The target is a DUF5348 domain-containing protein from Bacillaceae.

Target sequence: MNHQRKYLWYYKDYGCWIKVEGDYARAMNPGESFNLRLDKELSVPCHLKLAEQQLWYVEIGLNQVKLNLRMNEVYEIEN

Starting nanobody, numbered sequentially along the chain: EVQLVESGGGLVQTGDSLRLSCAASGSISSSDAMAWFRQAPGKQRELVARVLDEDDIAYADFAKVRFTISRDTAKQTVYLQMSSLRPEDTAVYYCAVITPSRVYWGQGTQVTVSS

Computed backbone of the complex, before any changes:
């Protein structure tokens, strides 16, 4: 199967992050895992988290490094 | 049923500008994004930009400098202003409406940039 490029961005009126892949879109729940593309050659395993005050972030890797998500950015992701 | 119709594509020369338009028929929510994607021959379809409103716009890295997305919510229409076009921008450009559950696609409009 050809890999489709997958995107993640925030929908402010729905209060959630949306995964977009081809004809398919869905809301992402806190705790879900994915690979986050950081640059052309680097993707890191992480999972989505929601903290107090509607702060969305990912925890990266086994050391659970925290990276806050910017709500006005589009991210590319992988399974 | 939502239908999307793109227009404004064509053959242009390197350095030219081009404005794409896409109108939605049928009701769409102003809370759902409108977006432009593109697909060059032999490549995967890729996001160019998406817009929710004037203050909530996101671009792919390649588009941040040369392309501008905008939306007229009353007309249910999204635009893509492309400047300083290069041969690598040659692709079919697709309009999309993205809901929390699915993506609606237009038929696409061809943009060809000659050297």
């Amino acid at each position: 199967m050809n890999h489709q490029r997958k995107y993640l961005w925030y929908y402010k009126d729905y209060g959630c992050w949306i995964k977009v892949e081809g004809d398919y879109a869905r809301a992402m729940n806190p705790g879900e895992s994915f690979n986050l593309r950081l640059d052309k050659e680097l993707s890191v395993p992480c999972h989505l988290k929601l903290a107090e005050q509607q702060l969305w972030y990912v925890e990266i890797g086994l050391n659970q490094v925290k990276l806050n998500l910017r709500m006005n950015e589009v991210y590319e992701i992988e399974n | 049923e939502v239908q999307l119709v793109e227009s404004g594509g064509g053959l242009v020369q390197t350095g030219d500008s081009l404005r794409l338009s896409c109108a939605a028929s049928g009701s769409i929510s102003s809370s759902d994004a409108m977006a432009w994607f593109r697909q060059a021959p032999g490549k995967q379809r890729e996001l160019v930009a998406r817009v929710l409103d004037e203050d909530d716009i996101a671009y792919a890295d390649f588009a941040k400098v040369r392309f501008t997305i905008s939306r007229d919510t009353a007309k249910q229409t999204v635009y893509l202003q492309m400047s300083s076009l290069r041969p690598e921008d040659t692709a079919v450009y697709y309009c999309a409406v993205i809901t929390p559950s699915r993506v609606y696609w237009g038929q696409g409009t061809q943009v060809t940039v000659s050297s």

All structures and binding changes described here are computational predictions rather than experimental observations.

## Step 1: S29L and V103N

With S29L in CDR1 and V103N in CDR3, predicted binding was weaker than for the starting nanobody, which remained the reference. Asn103 kept valine's backbone hydrogen bond to target Asp23 and added bonds to the backbone of Gly22 and Tyr24. However, Leu29 found no stable contact, and binder Ser31 and Asp32 lost hydrogen bonds to the target's helical Asp13 and Tyr14, perhaps outweighing that gain.

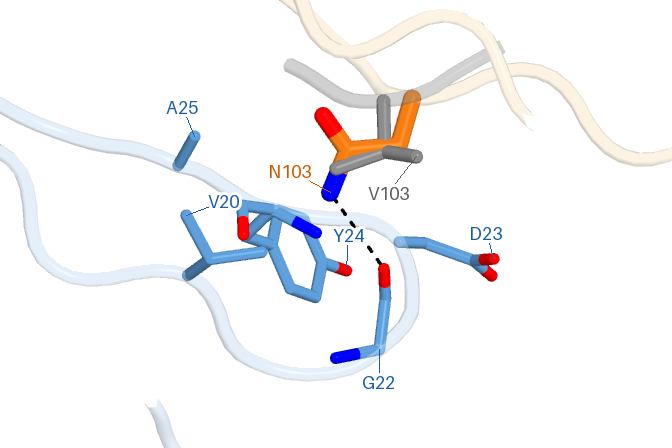
V103N beside target Gly22, Asp23 and Tyr24, with the old side chain gray, the new one orange and target residues blue. In every panel, a dashed line is a polar contact in that particular model; the text counts only contacts that most of the models share.

## Step 2: D32I and I98W

The modelled interaction became much weaker with D32I in CDR1 and I98W in CDR3. Asp32 had hydrogen-bonded to target Tyr14, while Ile98 had rested against Trp9 and Val20. The new complex could not be placed reliably, so crowding by the large tryptophan is only a guess.

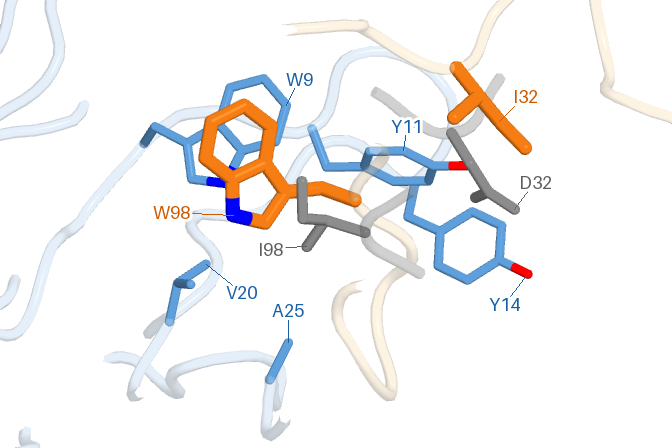
I98W and D32I with target Trp9, Tyr11, Tyr14 and Val20.

## Step 3: P100I

The CDR3 swap P100I made predicted binding stronger, and this design became the reference. Like proline, isoleucine lay against target Tyr11 and Tyr14, but it also freed a backbone NH and loosened the loop's geometry. That may explain why neighboring Ser101 gained a backbone hydrogen bond to target Ala25. CDR1 adjusted too: Asp32 switched its hydrogen bond from Tyr14 to Tyr11, while Ala33 lost its own to Tyr11.

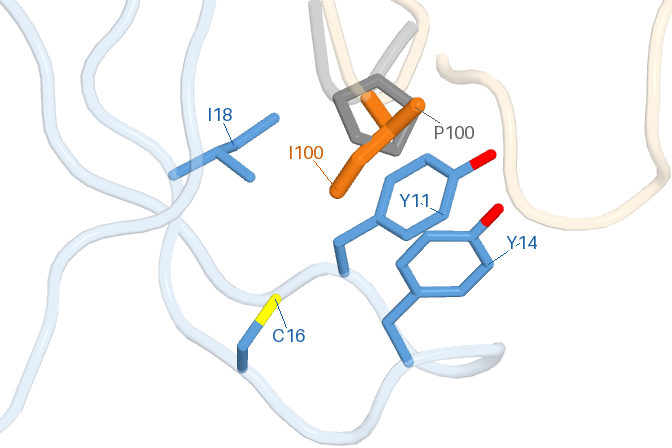
P100I among target Tyr11, Tyr14, Cys16 and Ile18.

## Step 4: S29D and T99R

Combining S29D in CDR1 with T99R in CDR3 had a strongly negative predicted effect. In the reference, Ser29 hydrogen-bonded to target Asp13; aspartate lost that bond and might have been repelled by the like charge. Thr99 had grazed target Tyr11, Ile18 and Ala25, whereas the long, charged arginine brushed only Ala25. Either swap could have been responsible.

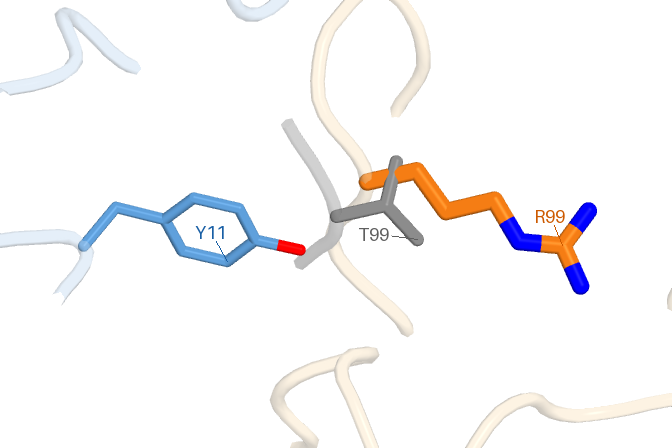
T99R near target Tyr11.

## Step 5: S31K and R50Q

Predicted binding weakened with S31K in CDR1 and R50Q in CDR2. Ser31 had hydrogen-bonded to both the side chain and backbone of target Asp13. Lysine lay against Asp13 and Tyr14 but formed no salt bridge, so an opposite charge did not replace the short hydroxyl's bonds. Gln50 still touched target Trp9 but lacked arginine's contact with Val74 and its bond to the Asn72 backbone.

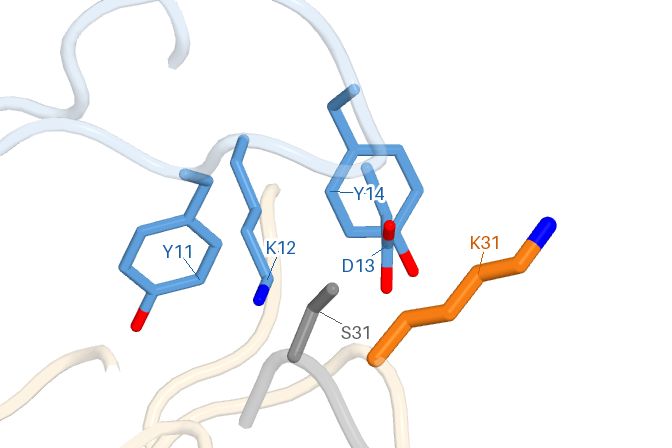
S31K facing target Tyr11, Lys12, Asp13 and Tyr14.

## Step 6: R50G and A58G

The CDR2 pair R50G and A58G was computed to be highly unfavorable. Arg50 had covered target Trp9 and Val74, with Ala58 also touching Val74, and the glycines hardly reached this patch. Removing both side chains probably left hydrophobic surface uncovered and made the binder's backbone more flexible.

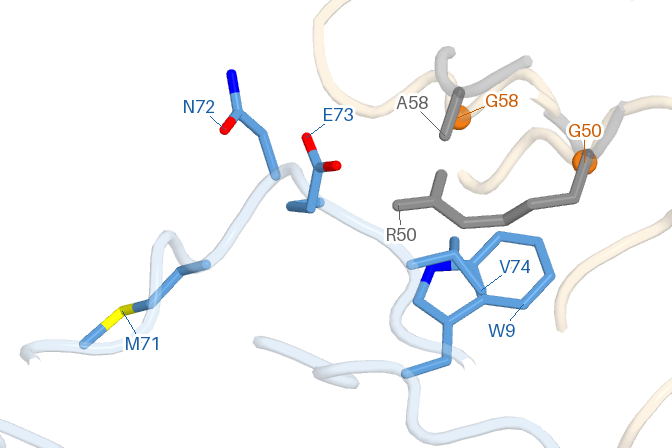
R50G and A58G opposite target Trp9, Asn72 and Val74.

## Step 7: T99I and S101Y

Two CDR3 swaps, T99I and S101Y, left predicted binding far weaker. Ile99, like threonine, only skimmed the target, and Tyr101 kept the backbone bond to target Ala25 without putting its ring to use. Between them, Ile100 lost contact with target Tyr11. The added bulk may have disturbed the loop, though the contacts explain little of so large a loss.

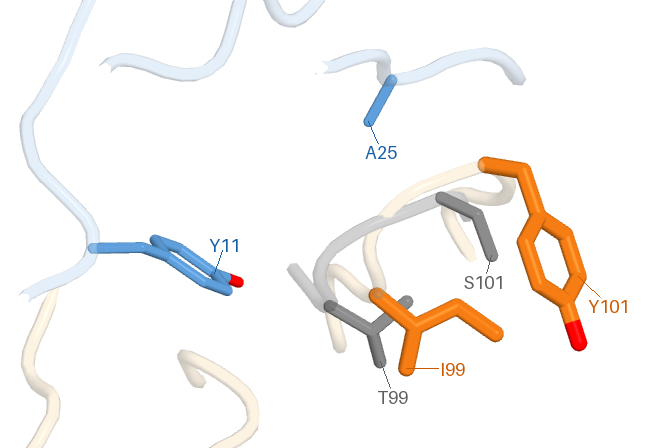
S101Y and T99I with target Tyr11 and Ala25.

## Step 8: R50Y

On its own, R50Y in CDR2 greatly weakened the modelled interaction. Tyrosine reproduced arginine's contacts with target Trp9, Val74 and the Asn72 backbone. Elsewhere, though, binder Ala58 left target Val74, Ile98 left Val20, and Ser101 lost its bond to Ala25. A rigid ring may have shifted the fit where a flexible chain could adapt, showing why a swap must be judged across the whole interface.

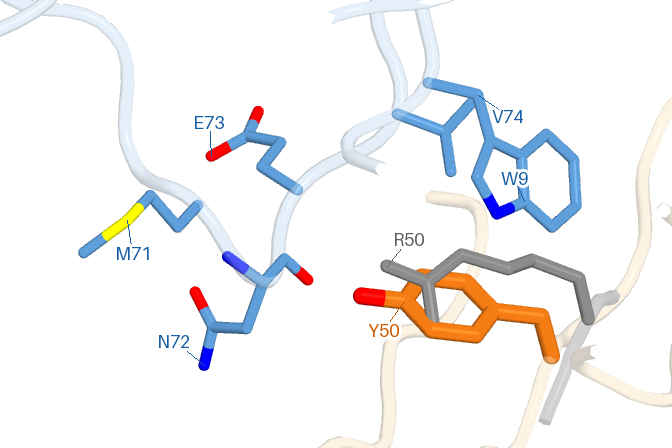
R50Y beside target Trp9, Asn72 and Val74.

## Step 9: I57P and I98V

The predicted effect of I57P in CDR2 with I98V in CDR3 was positive, and both joined P100I in the new reference. Valine, one carbon smaller, kept isoleucine's contacts with target Trp9 and Val20. Position 57 only brushed target Asn72 before and after, but neighboring Ala58 now reached Glu73, and binder Val103 replaced Trp105 against target Gly22. Proline may have steadied CDR2, or valine may have fitted more comfortably; their contributions could not be separated.

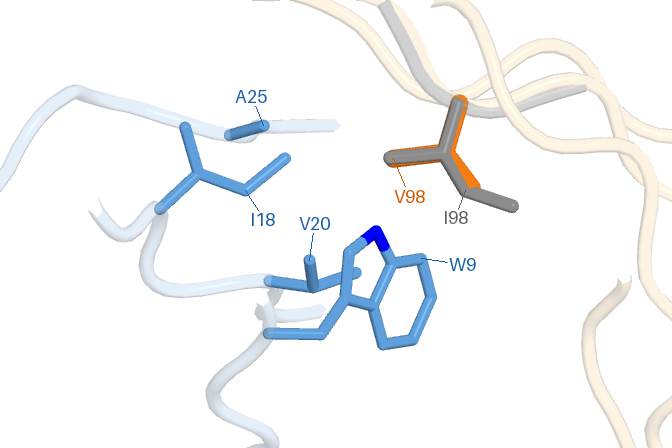
I98V with target Trp9, Ile18, Val20 and Ala25.

## Step 10: E54P and S101T

Predicted binding was essentially unchanged by E54P in CDR2 and S101T in CDR3, so neither was kept. Position 54 had no lasting target contact as either residue. Thr101 preserved the bond to target Ala25, as expected for an interaction between backbones.

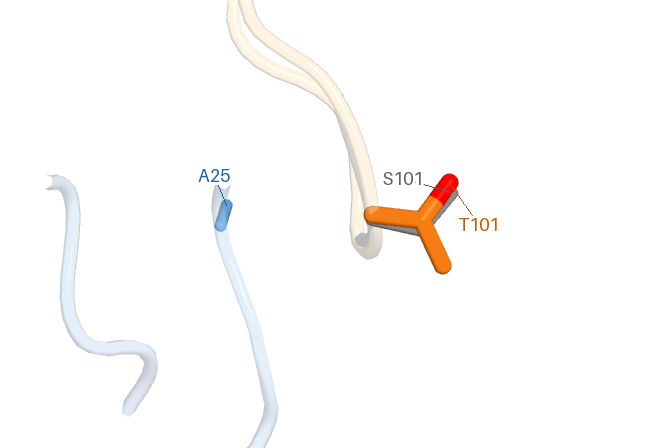
S101T next to target Ala25.

## Step 11: D32F and I100T

Together, D32F in CDR1 and I100T in CDR3 were computed to be about neutral, and the reference stood. Phe32 traded aspartate's hydrogen bond to target Tyr11 for contact with Tyr14. Thr100, branched like isoleucine, held both tyrosines and also touched Ile18. These gains may have offset the loss of two CDR1 hydrogen bonds to target Asp13.

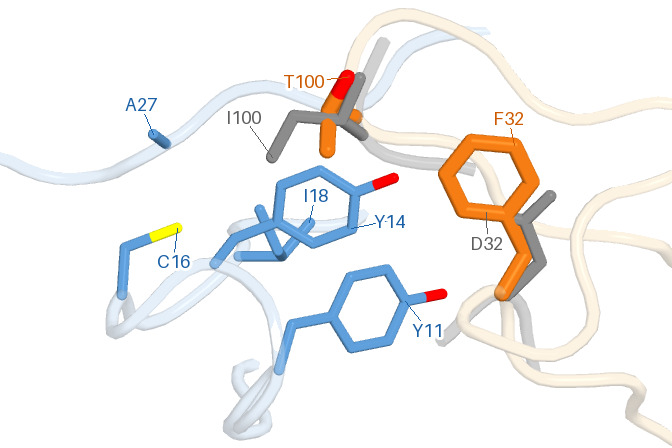
I100T and D32F around target Tyr11, Tyr14 and Ile18.

## Step 12: R50F and Y59S

The modelled interaction got weaker with R50F and Y59S in CDR2. In this reference Arg50 lay against target Trp9 alone; phenylalanine reached Glu73 and Val74 as well, but binder Ala58 lost both of those contacts. Ser59 gave up tyrosine's slight touch on Val74. As in step 8, a ring at position 50 seemed to gain its place at a neighbor's expense.

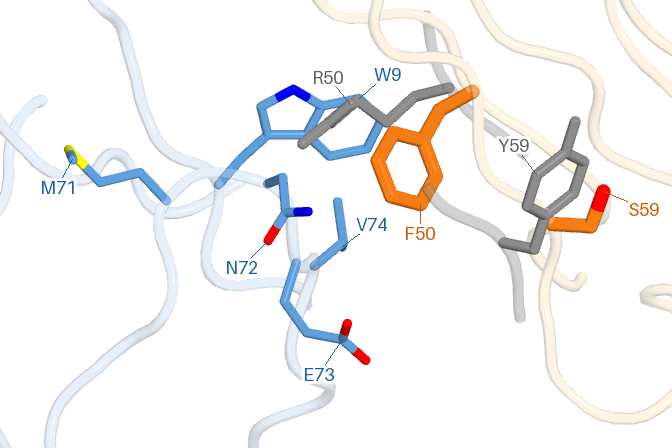
R50F and Y59S near target Trp9, Glu73 and Val74.

## Step 13: A58W and Y59P

Swapping in A58W and Y59P in CDR2 made little difference to predicted binding, and neither was retained. Trp58 kept alanine's contacts with target Glu73 and Val74 and added a hydrogen bond to Glu73, while Pro59 made no stable contact. Framework Leu47 meanwhile lost touch with target Trp9 and Val74, possibly cancelling the benefit.

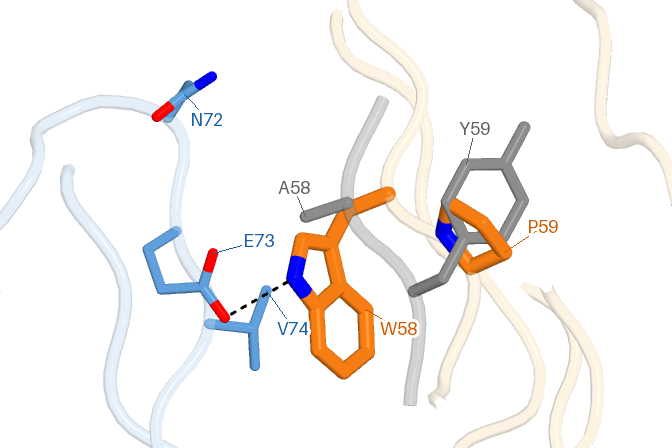
A58W and Y59P alongside target Asn72, Glu73 and Val74.

## Step 14: A33V

The single CDR1 swap A33V was computed to be unfavorable. Valine sat against target Trp9 just as alanine had, but Ser29 lost its hydrogen bond to target Asp13 and Ser31 lost its bond to that residue's backbone. The two extra methyl groups probably nudged the loop, and new contacts with target Tyr11 and Lys12 did not make up for it.

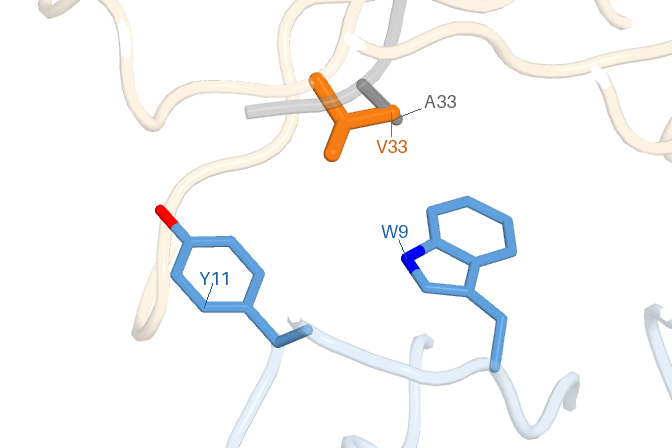
A33V beside target Trp9 and Tyr11.

## Step 15: L52I and D55S

With L52I and D55S in CDR2, the modelled interaction stayed about level, leaving the reference in place. Neither original residue held a steady target contact in this pose. Ser55 stayed clear too, and Ile52 only grazed target Trp9 and Tyr10, so there was little to gain or lose.

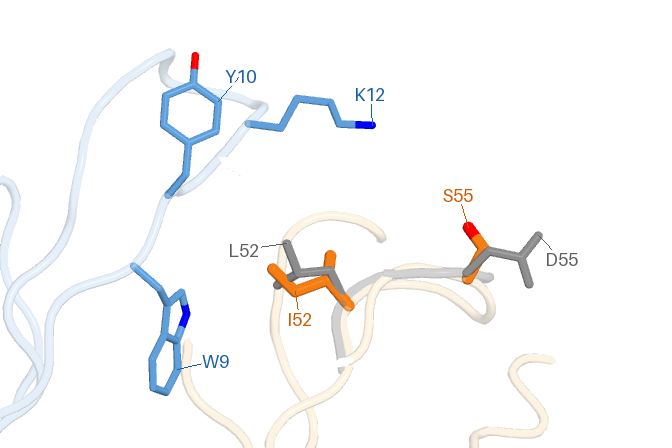
L52I and D55S with target Trp9, Tyr10 and Lys12.

## Step 16: S29G and I100L

The predicted effect of S29G in CDR1 and I100L in CDR3 was negligible, and they were not adopted. Leucine covered target Tyr11 and Tyr14 as isoleucine had. Glycine gave up Ser29's hydrogen bond to target Asp13, but binder Ser30 formed one instead, apparently compensating.

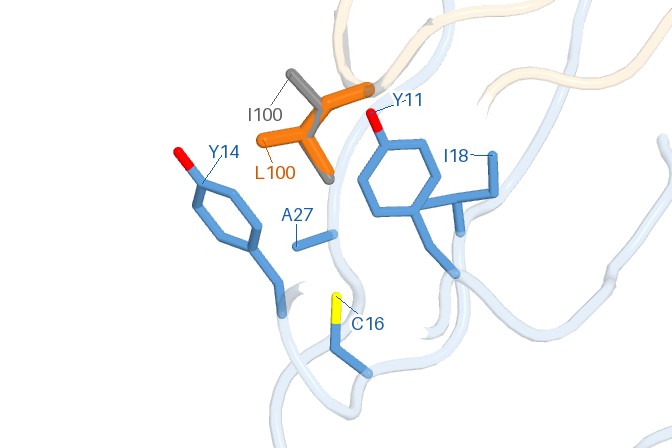
I100L among target Tyr11, Tyr14, Cys16 and Ile18.

## The resulting design

The best design was the reference from step 9, carrying I57P, I98V and P100I. Its interface was modelled with confidence, and its predicted binding was much stronger than that of the starting nanobody.

Final sequence: EVQLVESGGGLVQTGDSLRLSCAASGSISSSDAMAWFRQAPGKQRELVARVLDEDDPAYADFAKVRFTISRDTAKQTVYLQMSSLRPEDTAVYYCAVVTISRVYWGQGTQVTVSS

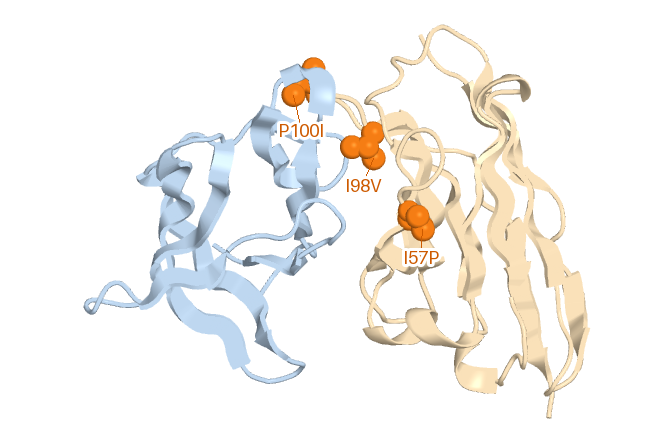
The whole final complex, with the target pale blue, the binder pale orange and side chains that differ from the start as orange spheres.

## What this target wants

The predictions favor modest aliphatic side chains on the target's exposed aromatic residues: binder Ala33 on Trp9, Val98 on Trp9 and Val20, and Ile100 on Tyr11 and Tyr14. Leucine and threonine were also tolerated at 100 in paired swaps. Arginine was preferred at 50, beside Trp9, over every replacement tried, though only tyrosine was tested alone. Position 58 appears to need a side chain reaching target Glu73 and Val74, with proline favored or at least tolerated at 57.

Around this core, the predictions favor CDR1 serines that hydrogen-bond to target Asp13, and a CDR3 whose backbone pairs with Ala25 and Asp23 through positions 101 and 103. The framework, never varied, also carried part of the interface: Phe37 and Leu47 met target Tyr7, Glu46 formed a salt bridge with Arg5, Gln44 bonded to the backbone of Asn2 and His3, and Trp105 bonded to Asp23.

The clearest things to avoid are valine at binder position 33 and tyrosine at 50. Paired swaps also argue against stripping 50 and 58 to glycine, adding bulk at 98, 99 or 101, and placing aspartate at 29 or lysine at 31. Extra contacts from one larger residue often came with losses elsewhere, so the predictions favor small changes that preserve the surrounding fit.